# Recognition of a NUDIX Domain by a Helical Minibinder

A protein surface that mixes acids, bases and nonpolar groups poses an awkward problem for a partner. Charged groups give up water when they are covered, and a side chain that complements one of them may repel its neighbor. The site considered here, on a NUDIX domain-containing protein from Streptomycetaceae, is of this kind: carboxylates lie close to arginines, with aromatic rings and polar loops nearby.

The target sequence, which may be one domain of the protein, is: MTTPQREAARVIVMDDADRILLLRYDENGGFWATPGGSLDLGEDHDTAARRELREELGVDDVEMGPQLAERSQVHHVGGRPAHQVERYYLARIDPAAVDPARATQPDGIGVRRWWTLDELRATDQTVYPVGLASLITDVLAHGVPQRPVVLAG

The starting minibinder, of 66 residues, is: MKRLTPKEFIEELEKKIEENPDITIGELNEMKDRYMVEQLGDEGSESEYKEVRYLKKRLMYRIMMQ

Predicted structure:
């Protein structure tokens, strides 16, 4: 595995009803994705994850859980491959703590939605990462894996 | 020396991509890192830092092939 051109930290945000918070983006026909984004220069994944939660959800002082998964993708930019690796962490966050007015991106905030696992299994909408519902179903049934799950895509 | 706003910086990235279709994602990340350090620096507000990250994220979503 070569060094990725892009590293990212993502957070699977769950409430106490096991719903998952996803953000909507309209690009490429529309999709939902976990909160998170690319690391800044010199930033580690934990710092990036916390920064993204603050910026996108307005949530500070999160008790960050373990890394559940990673996702490795090769995308093409102008016909050239771009290798991307994302790490997915678990965090339990009360929906009442999510405050768009306190997020540091108030004007850029798109649609946010808490999804049940049943909704994720049934939807025909595009959701990233692929396999999210199965990953969380396994975690709820068997606990946090000893090694992060490698997501297919 | 004129300091670009986050929006003006993203316009420069878009122009660079258009002028050089062989540009790599690493080169774009380096341009963003330099902008944040050299133009925003200590004088950049938290709002400006987050805006650059957000706008670049949206730009990447527009240009990356899935």
């Amino acid at each position: 595995m070569t060094t990725p051109q892009r590293e990212a930290a993502r957070v699977i945000v769950m409430d106490d009803a096991d719903r998952i918070l996803l953000l909507r983006y309209d690009e490429n026909g529309g999709f939902w994705a976990t909160p998170g984004g690319s690391l800044d220069l010199g930033e580690d994944h934990d710092t990036a994850a916390r920064r993204e939660l603050r910026e996108e959800l307005g949530v500070d002082d999160v008790e960050m859980g373990p890394q559940l998964a990673e996702r490795s993708q090769v995308h093409h930019v102008g016909g050239r491959p771009a290798h991307q690796v994302e790490r997915y962490y678990l965090a339990r966050i009360d929906p009442a703590a999510v405050d768009p007015a306190r997020a540091t991106q108030p004007d850029g905030i798109g649609v946010r939605r808490w999804w049940t696992l049943d909704e994720l299994r049934a939807t025909d909408q595009t959701v990233y990462p692929v396999g999210l519902a199965s990953l969380i179903t396994d975690v709820l049934a068997h606990g946090v894996p000893q090694r992060p799950v490698v997501l297919a895509g | 020396m004129k300091r670009l706003t986050p929006k003006e910086f993203i316009e420069e990235l878009e122009k660079k991509i258009e002028e050089n279709p062989d540009i790599t994602i690493g080169e774009l990340n380096e341009m963003k890192d330099r902008y944040m350090v050299e133009q925003l620096g200590d004088e950049g507000s938290e709002s400006e830092y987050k805006e650059v990250r957000y706008l670049k994220k949206r730009l990447m979503y527009r240009i990356m092939m899935q």

All structures and outcomes here are computed predictions rather than measurements, and real binding may differ. Each design is made from the current lead, the best binder up to that point, and is compared with it.

## The rim of the site

Predicted affinity for the target after D22E is essentially unchanged. Binder Asp22, in a loop before the second helix, rests against target Arg80, whereas glutamate only grazes that arginine and target Val77. The replacement keeps the charge and adds one methylene group, and the looser contact seems to matter little. The starting binder remains the current lead.

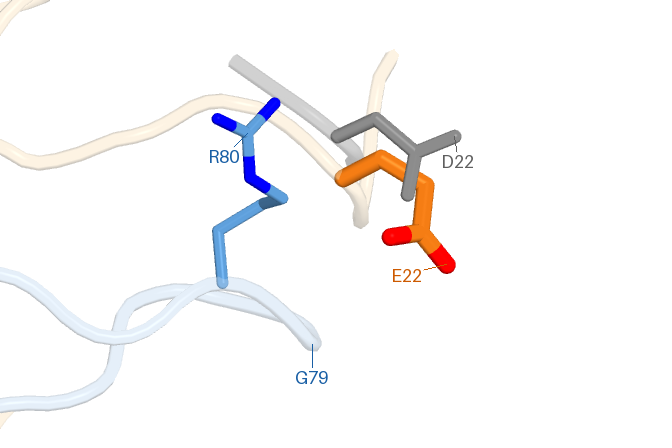
D22E beside target Gly79 and Arg80, with the old side chain in gray, the new one in orange and target residues in blue. In every panel, a dashed line is a polar contact in that particular model; some don't hold up in repeat predictions, and the text doesn't count them.

The design carrying R62M is a large predicted regression from the current lead. Binder Arg62, on the third helix, makes only glancing contact with target Glu27 and Asn28, yet with methionine the binder cannot be placed reliably. Loss of a positive charge near the glutamate may contribute, but such light contacts do not explain the size of the effect.

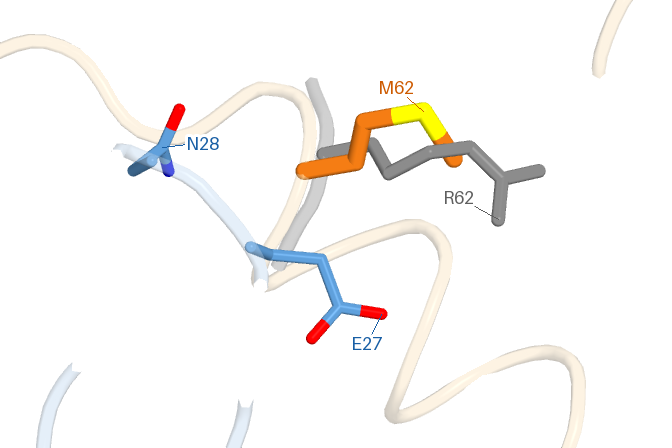
R62M with target Glu27 and Asn28.

For this binder, D33N is predicted to hinder binding. Position 33, on the second helix, lies against target Leu41 as either aspartate or asparagine, so the contacts offer no explanation. Since the two side chains are similar in shape, charge or hydrogen-bonding preference may be responsible. Asp33 stays.

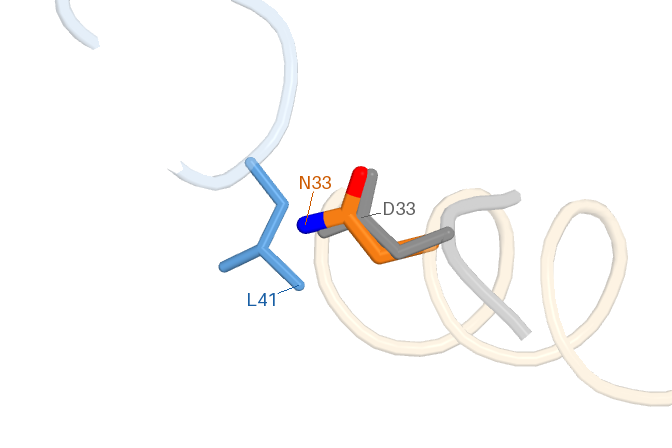
D33N next to target Leu41.

## Around target Asp40 and Arg80

With T24N and R53H together, the binder is expected to bind the target more strongly. Binder loop residue 24 skims target Arg80 both before and after. On the third helix, binder Arg53 forms salt bridges with target Asp40 and Glu55, but also brings its positive charge close to target Arg51. Histidine fits against all three and hydrogen-bonds to each. Its ring is usually neutral and can both donate and accept hydrogen bonds, which plausibly suits a cluster of mixed charge.

Elsewhere, binder Met36 comes to rest on target Asp40, binder Asp33 approaches the like charge of that same residue, and binder Lys50 loses its packing against target Thr104. This design alone cannot divide the credit between its replacements. Both pass into the new lead.

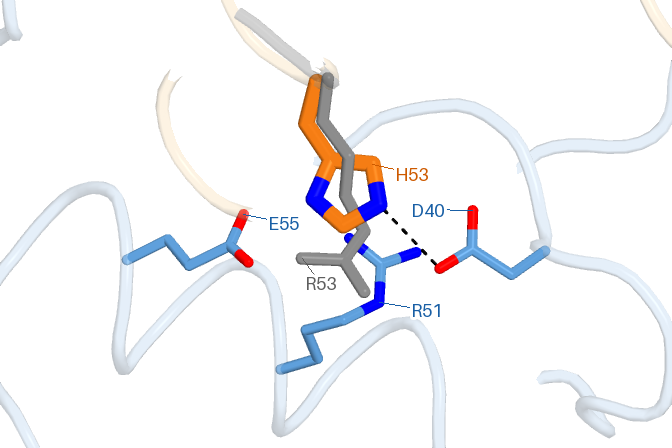
R53H among target Asp40, Arg51 and Glu55.

Computed affinity after D22E, now made in this new background, is about the same. Binder Asp22 uses its backbone to hydrogen-bond to target Arg80, while glutamate simply leans on the arginine. A main-chain hydrogen bond between binder Met65 and target His76 also disappears. Either acid appears acceptable, and the current lead keeps Asp22.

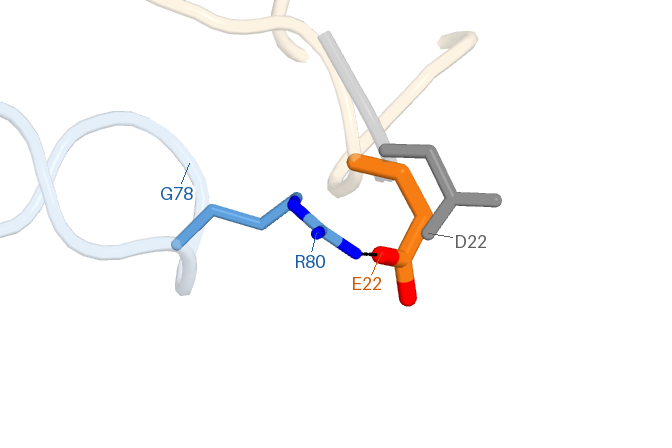
D22E near target Gly78 and Arg80.

M36Q gives a design predicted to fall far behind the current lead. Binder Met36, on the second helix, lies against target Asp40, and with glutamine no dependable binding arrangement emerges. Glutamine has a similar reach but ends in a polar amide, so the nonpolar character of methionine may support either this contact or the binder's own fold.

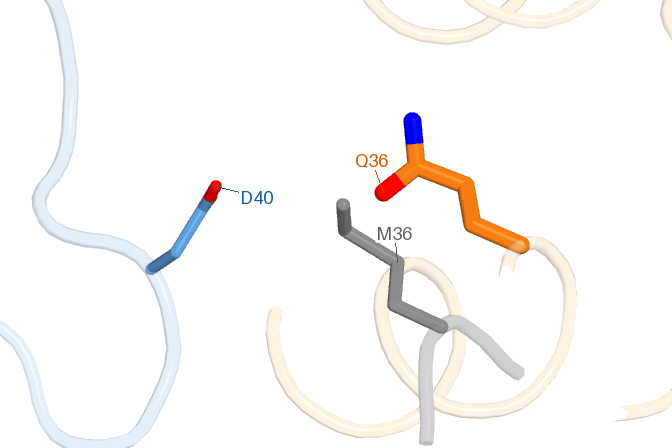
M36Q beside target Asp40.

The replacement I23E is predicted to hinder binding severely. Binder Ile23, a loop residue, only brushes target Val77 and Arg80, but the glutamate design has no well-defined position on the target. Those slight contacts do not account for the loss. One possibility is that isoleucine helps to organize the loop in a way that a charged side chain cannot.

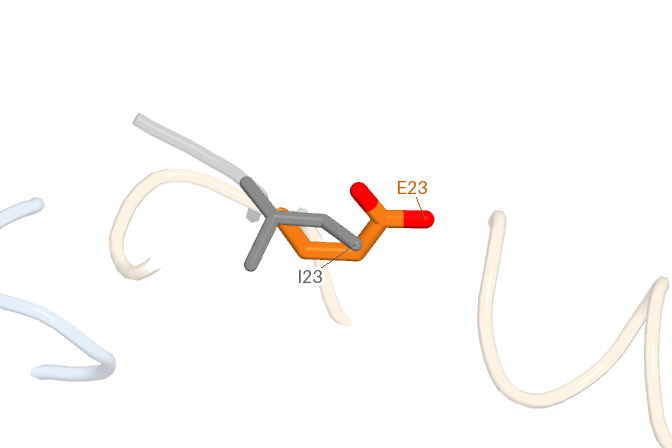
I23E in the binder, with no target residue near enough to be drawn.

## The third helix and its tail

With H53N, the binder is expected to bind far less strongly. Binder His53 is hydrogen-bonded to target Asp40, Arg51 and Glu55, and the asparagine design yields no trustworthy complex. Asparagine also offers a donor and an acceptor, but it is shorter and has no ring. It probably cannot span the three partners or fill the space between them.

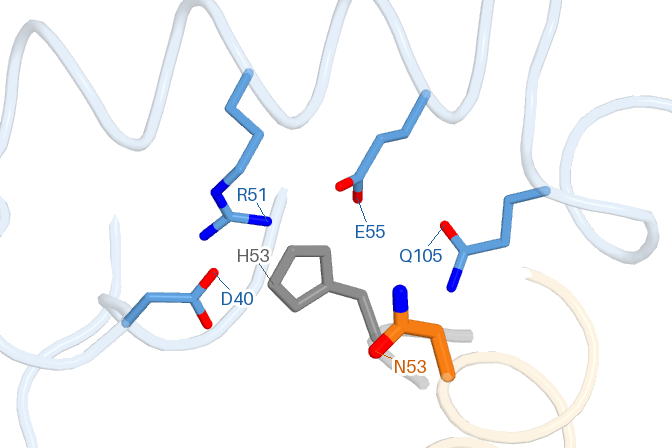
H53N with target Asp40, Arg51, Glu55 and Gln105.

Predicted affinity after Y54W is greatly reduced. Binder Tyr54 lies along the target loop at Gln105, Pro106 and Asp107, and hydrogen-bonds to the aspartate. With tryptophan, the binder's placement becomes uncertain. The larger indole lacks tyrosine's hydroxyl, so poor fit, altered hydrogen bonding or both could be at work. The current lead keeps His53 and Tyr54.

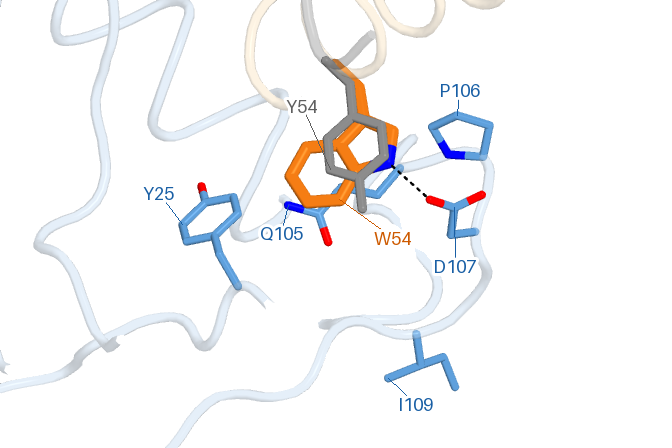
Y54W with target Tyr25, Gln105, Pro106, Asp107 and Ile109.

The design carrying K50S is a predicted improvement on the current lead. Binder Lys50 hydrogen-bonds to the backbone of target Glu55 and Thr104 and touches Glu55 and Pro106. Serine sits against both Glu55 and Thr104 and forms a hydrogen bond with each. New packing also appears between binder Glu46 and target Thr104, and between binder Arg62 and target Glu27. A short hydroxyl side chain may let the helix settle more snugly, without the cost of immobilizing a flexible lysine. Ser50 is carried forward.

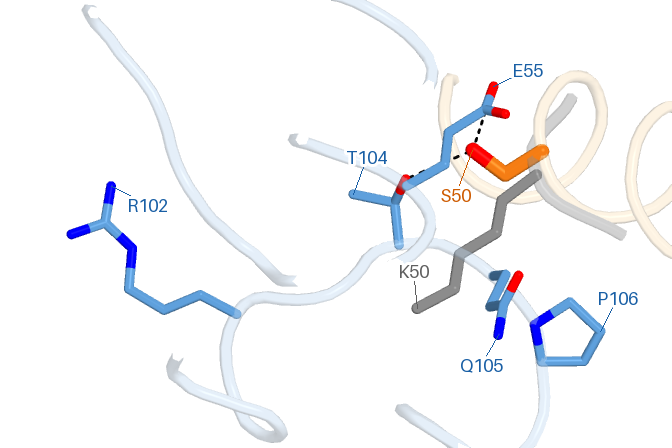
K50S with target Glu55, Arg102, Thr104, Gln105 and Pro106.

For this binder, M65G is computed to help binding. Binder Met65, in the C-terminal tail, lies against target His76 and shares a main-chain hydrogen bond with it. Glycine has only faint contact with target Asn28 and His75. The gains appear elsewhere: binder Gln66 meets target Phe31, binder Asn24 settles against target Arg80, and binder Asp22 hydrogen-bonds to the backbone of target Gly79, although binder Ile25 parts from target Arg6. A smaller, more flexible residue may allow the binder as a whole to seat better. This design becomes the current lead.

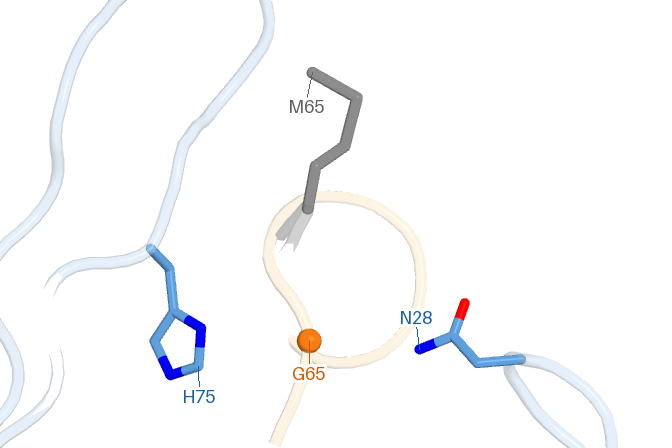
M65G near target Asn28 and His75, with the old binder laid onto the new pose.

With the reversion H53R, the binder is expected to bind less strongly. Arginine restores the salt bridges to target Asp40 and Glu55, along with the close approach of like charges at target Arg51. Binder Ile63 also loses contact with target Val77. This design isolates position 53 and supports a benefit from histidine itself, at least in this background. Hydrogen bonding to the whole cluster appears preferable to salt bridges that bring repulsion with them, and His53 stays.

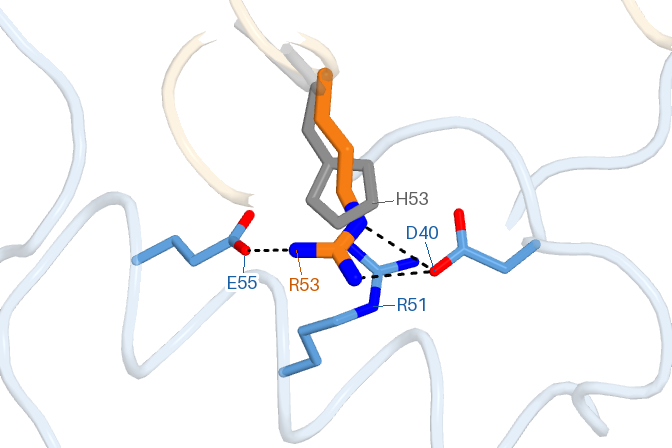
H53R among target Asp40, Arg51 and Glu55.

## Across the face of the second and third helices

Modelled affinity after I25N is sharply reduced. Binder Ile25, on the second helix, nestles against target Gln5, Val77 and Ala82, and asparagine retains only the alanine contact. Binder Asn29 loses its hydrogen bond to the backbone of target Gln5, while binder Arg62 and Ile63 lose their packing against target Glu27 and Val77, respectively. Binder Met64 does gain contact with that valine. A polar amide seems a poor substitute for a branched hydrocarbon on this largely nonpolar patch.

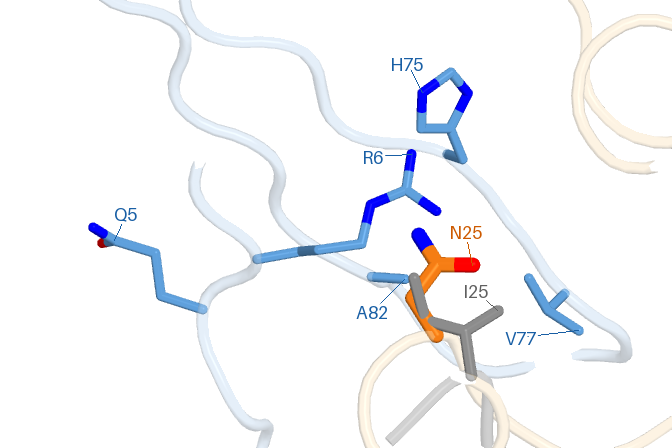
I25N with target Gln5, Arg6, His75, Val77 and Ala82.

H53Y marks a large computed regression from the current lead. In place of histidine's network with target Asp40, Arg51 and Glu55, tyrosine gives no credible docked arrangement. It has a ring and a polar group, but is probably too bulky. Taken with asparagine and arginine, it suggests that size, hydrogen-bond geometry and charge all matter at binder position 53.

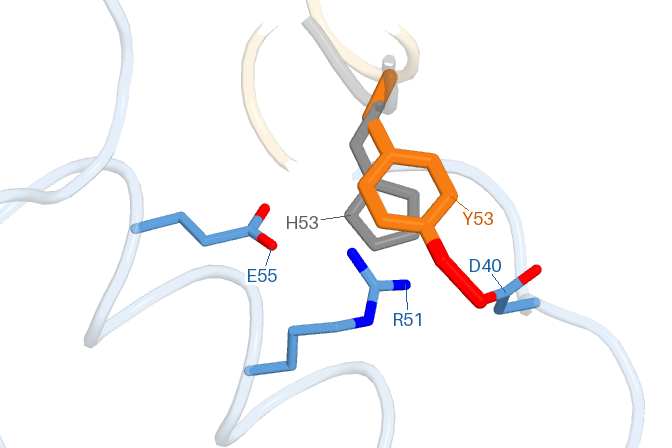
H53Y beside target Asp40, Arg51 and Glu55.

Together, I23L and N29Q are predicted to hinder binding. Binder residue 23 stays at the fringe, grazing target Val77 and Gly78 instead of Val77 and Arg80. On the second helix, the longer amide at binder position 29 hydrogen-bonds to the backbone of target Leu39 instead of Gln5. Binder Asp22 also loses its bond to the backbone of target Gly79. Either a shifted loop or the redirected amide could be responsible, and neither replacement is kept.

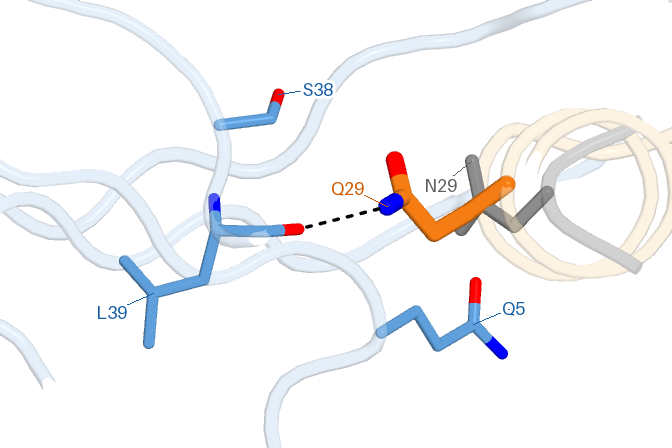
N29Q with target Gln5, Ser38 and Leu39.

With Y61L, the binder is expected to hold the target less tightly. Binder Tyr61, on the third helix, contacts target Tyr25, Glu27 and Phe31, and its backbone hydrogen-bonds to target Asn28. Leucine preserves these interactions but cannot make tyrosine's hydrogen bond to target Arg10. Binder Arg62 also loses its packing against target Glu27, while binder Met64 gains contact with target Val77. Nonpolar bulk appears to do only part of tyrosine's job, and Tyr61 stays.

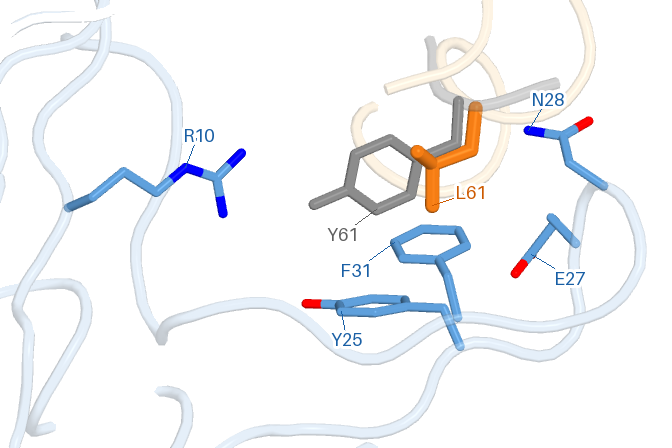
Y61L among target Arg10, Tyr25, Glu27, Asn28 and Phe31.

Predicted affinity after K57I is much lower. Binder Lys57, on the third helix, runs alongside target Tyr25, hydrogen-bonds to the backbone of target Gly36 and forms salt bridges with target Glu52 and Glu56. The isoleucine design cannot be positioned with confidence. A short hydrocarbon cannot supply those polar interactions, and would probably leave the carboxylates covered without a countercharge from the binder.

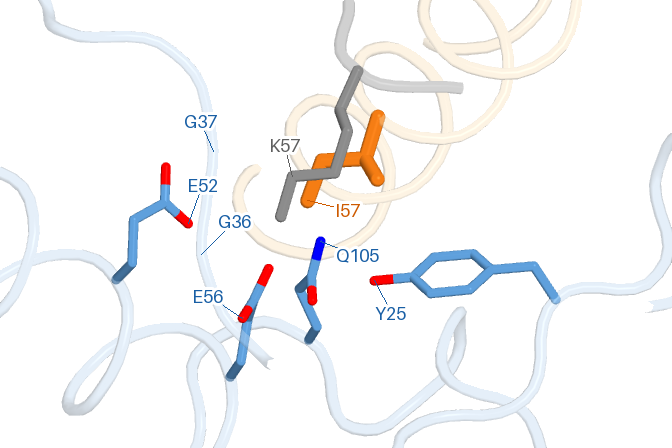
K57I with target Tyr25, Gly36, Gly37, Glu52, Glu56 and Gln105.

## The interface as a whole

The best design overall carries T24N, K50S, R53H and M65G. It is predicted to bind far better than the starting binder, and its interface is modelled with confidence.

Its sequence is: MKRLTPKEFIEELEKKIEENPDINIGELNEMKDRYMVEQLGDEGSESEYSEVHYLKKRLMYRIMGQ

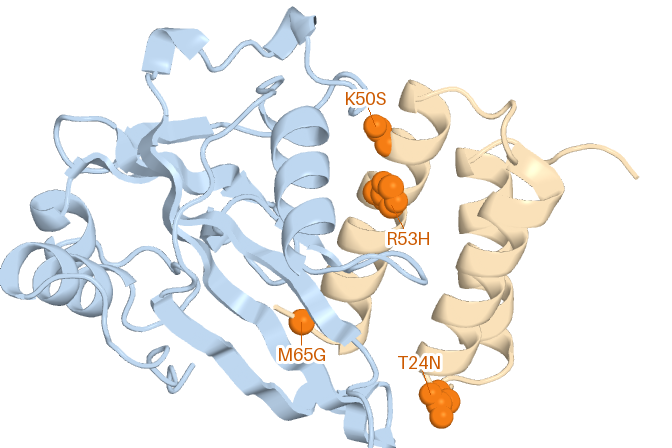
The whole final complex, with the target in pale blue, the binder in pale orange and the side chains that differ from the start as orange spheres.

The predictions favor a binder whose third helix matches the target's polar groups closely. At binder position 57 they favor lysine, which reaches target Glu52 and Glu56. At position 53, where target Arg51 accompanies the acids, they favor histidine over arginine, and strongly over asparagine or tyrosine. The same helix does best with a small serine at 50 and with tyrosines at 54 and 61, each combining packing with a hydrogen bond. Beyond it, the preferences are for nonpolar isoleucine at 25, against target Val77 and Ala82, and for glycine at 65 in the tail. Binder position 22 accepts either acid, and the separate value of Asn24 is unknown.

The predictions disfavor trading the binder's nonpolar Ile23, Ile25 or Met36 for the polar residues tried, removing the charge of Asp33, Lys57 or Arg62, enlarging Tyr54 to tryptophan, or reducing Tyr61 to leucine. Even the conservative pair I23L and N29Q carries a predicted cost. Binder Ile23 and Arg62 are sensitive to replacement even when they scarcely reach the target, so light contact alone does not mark a position as free to change.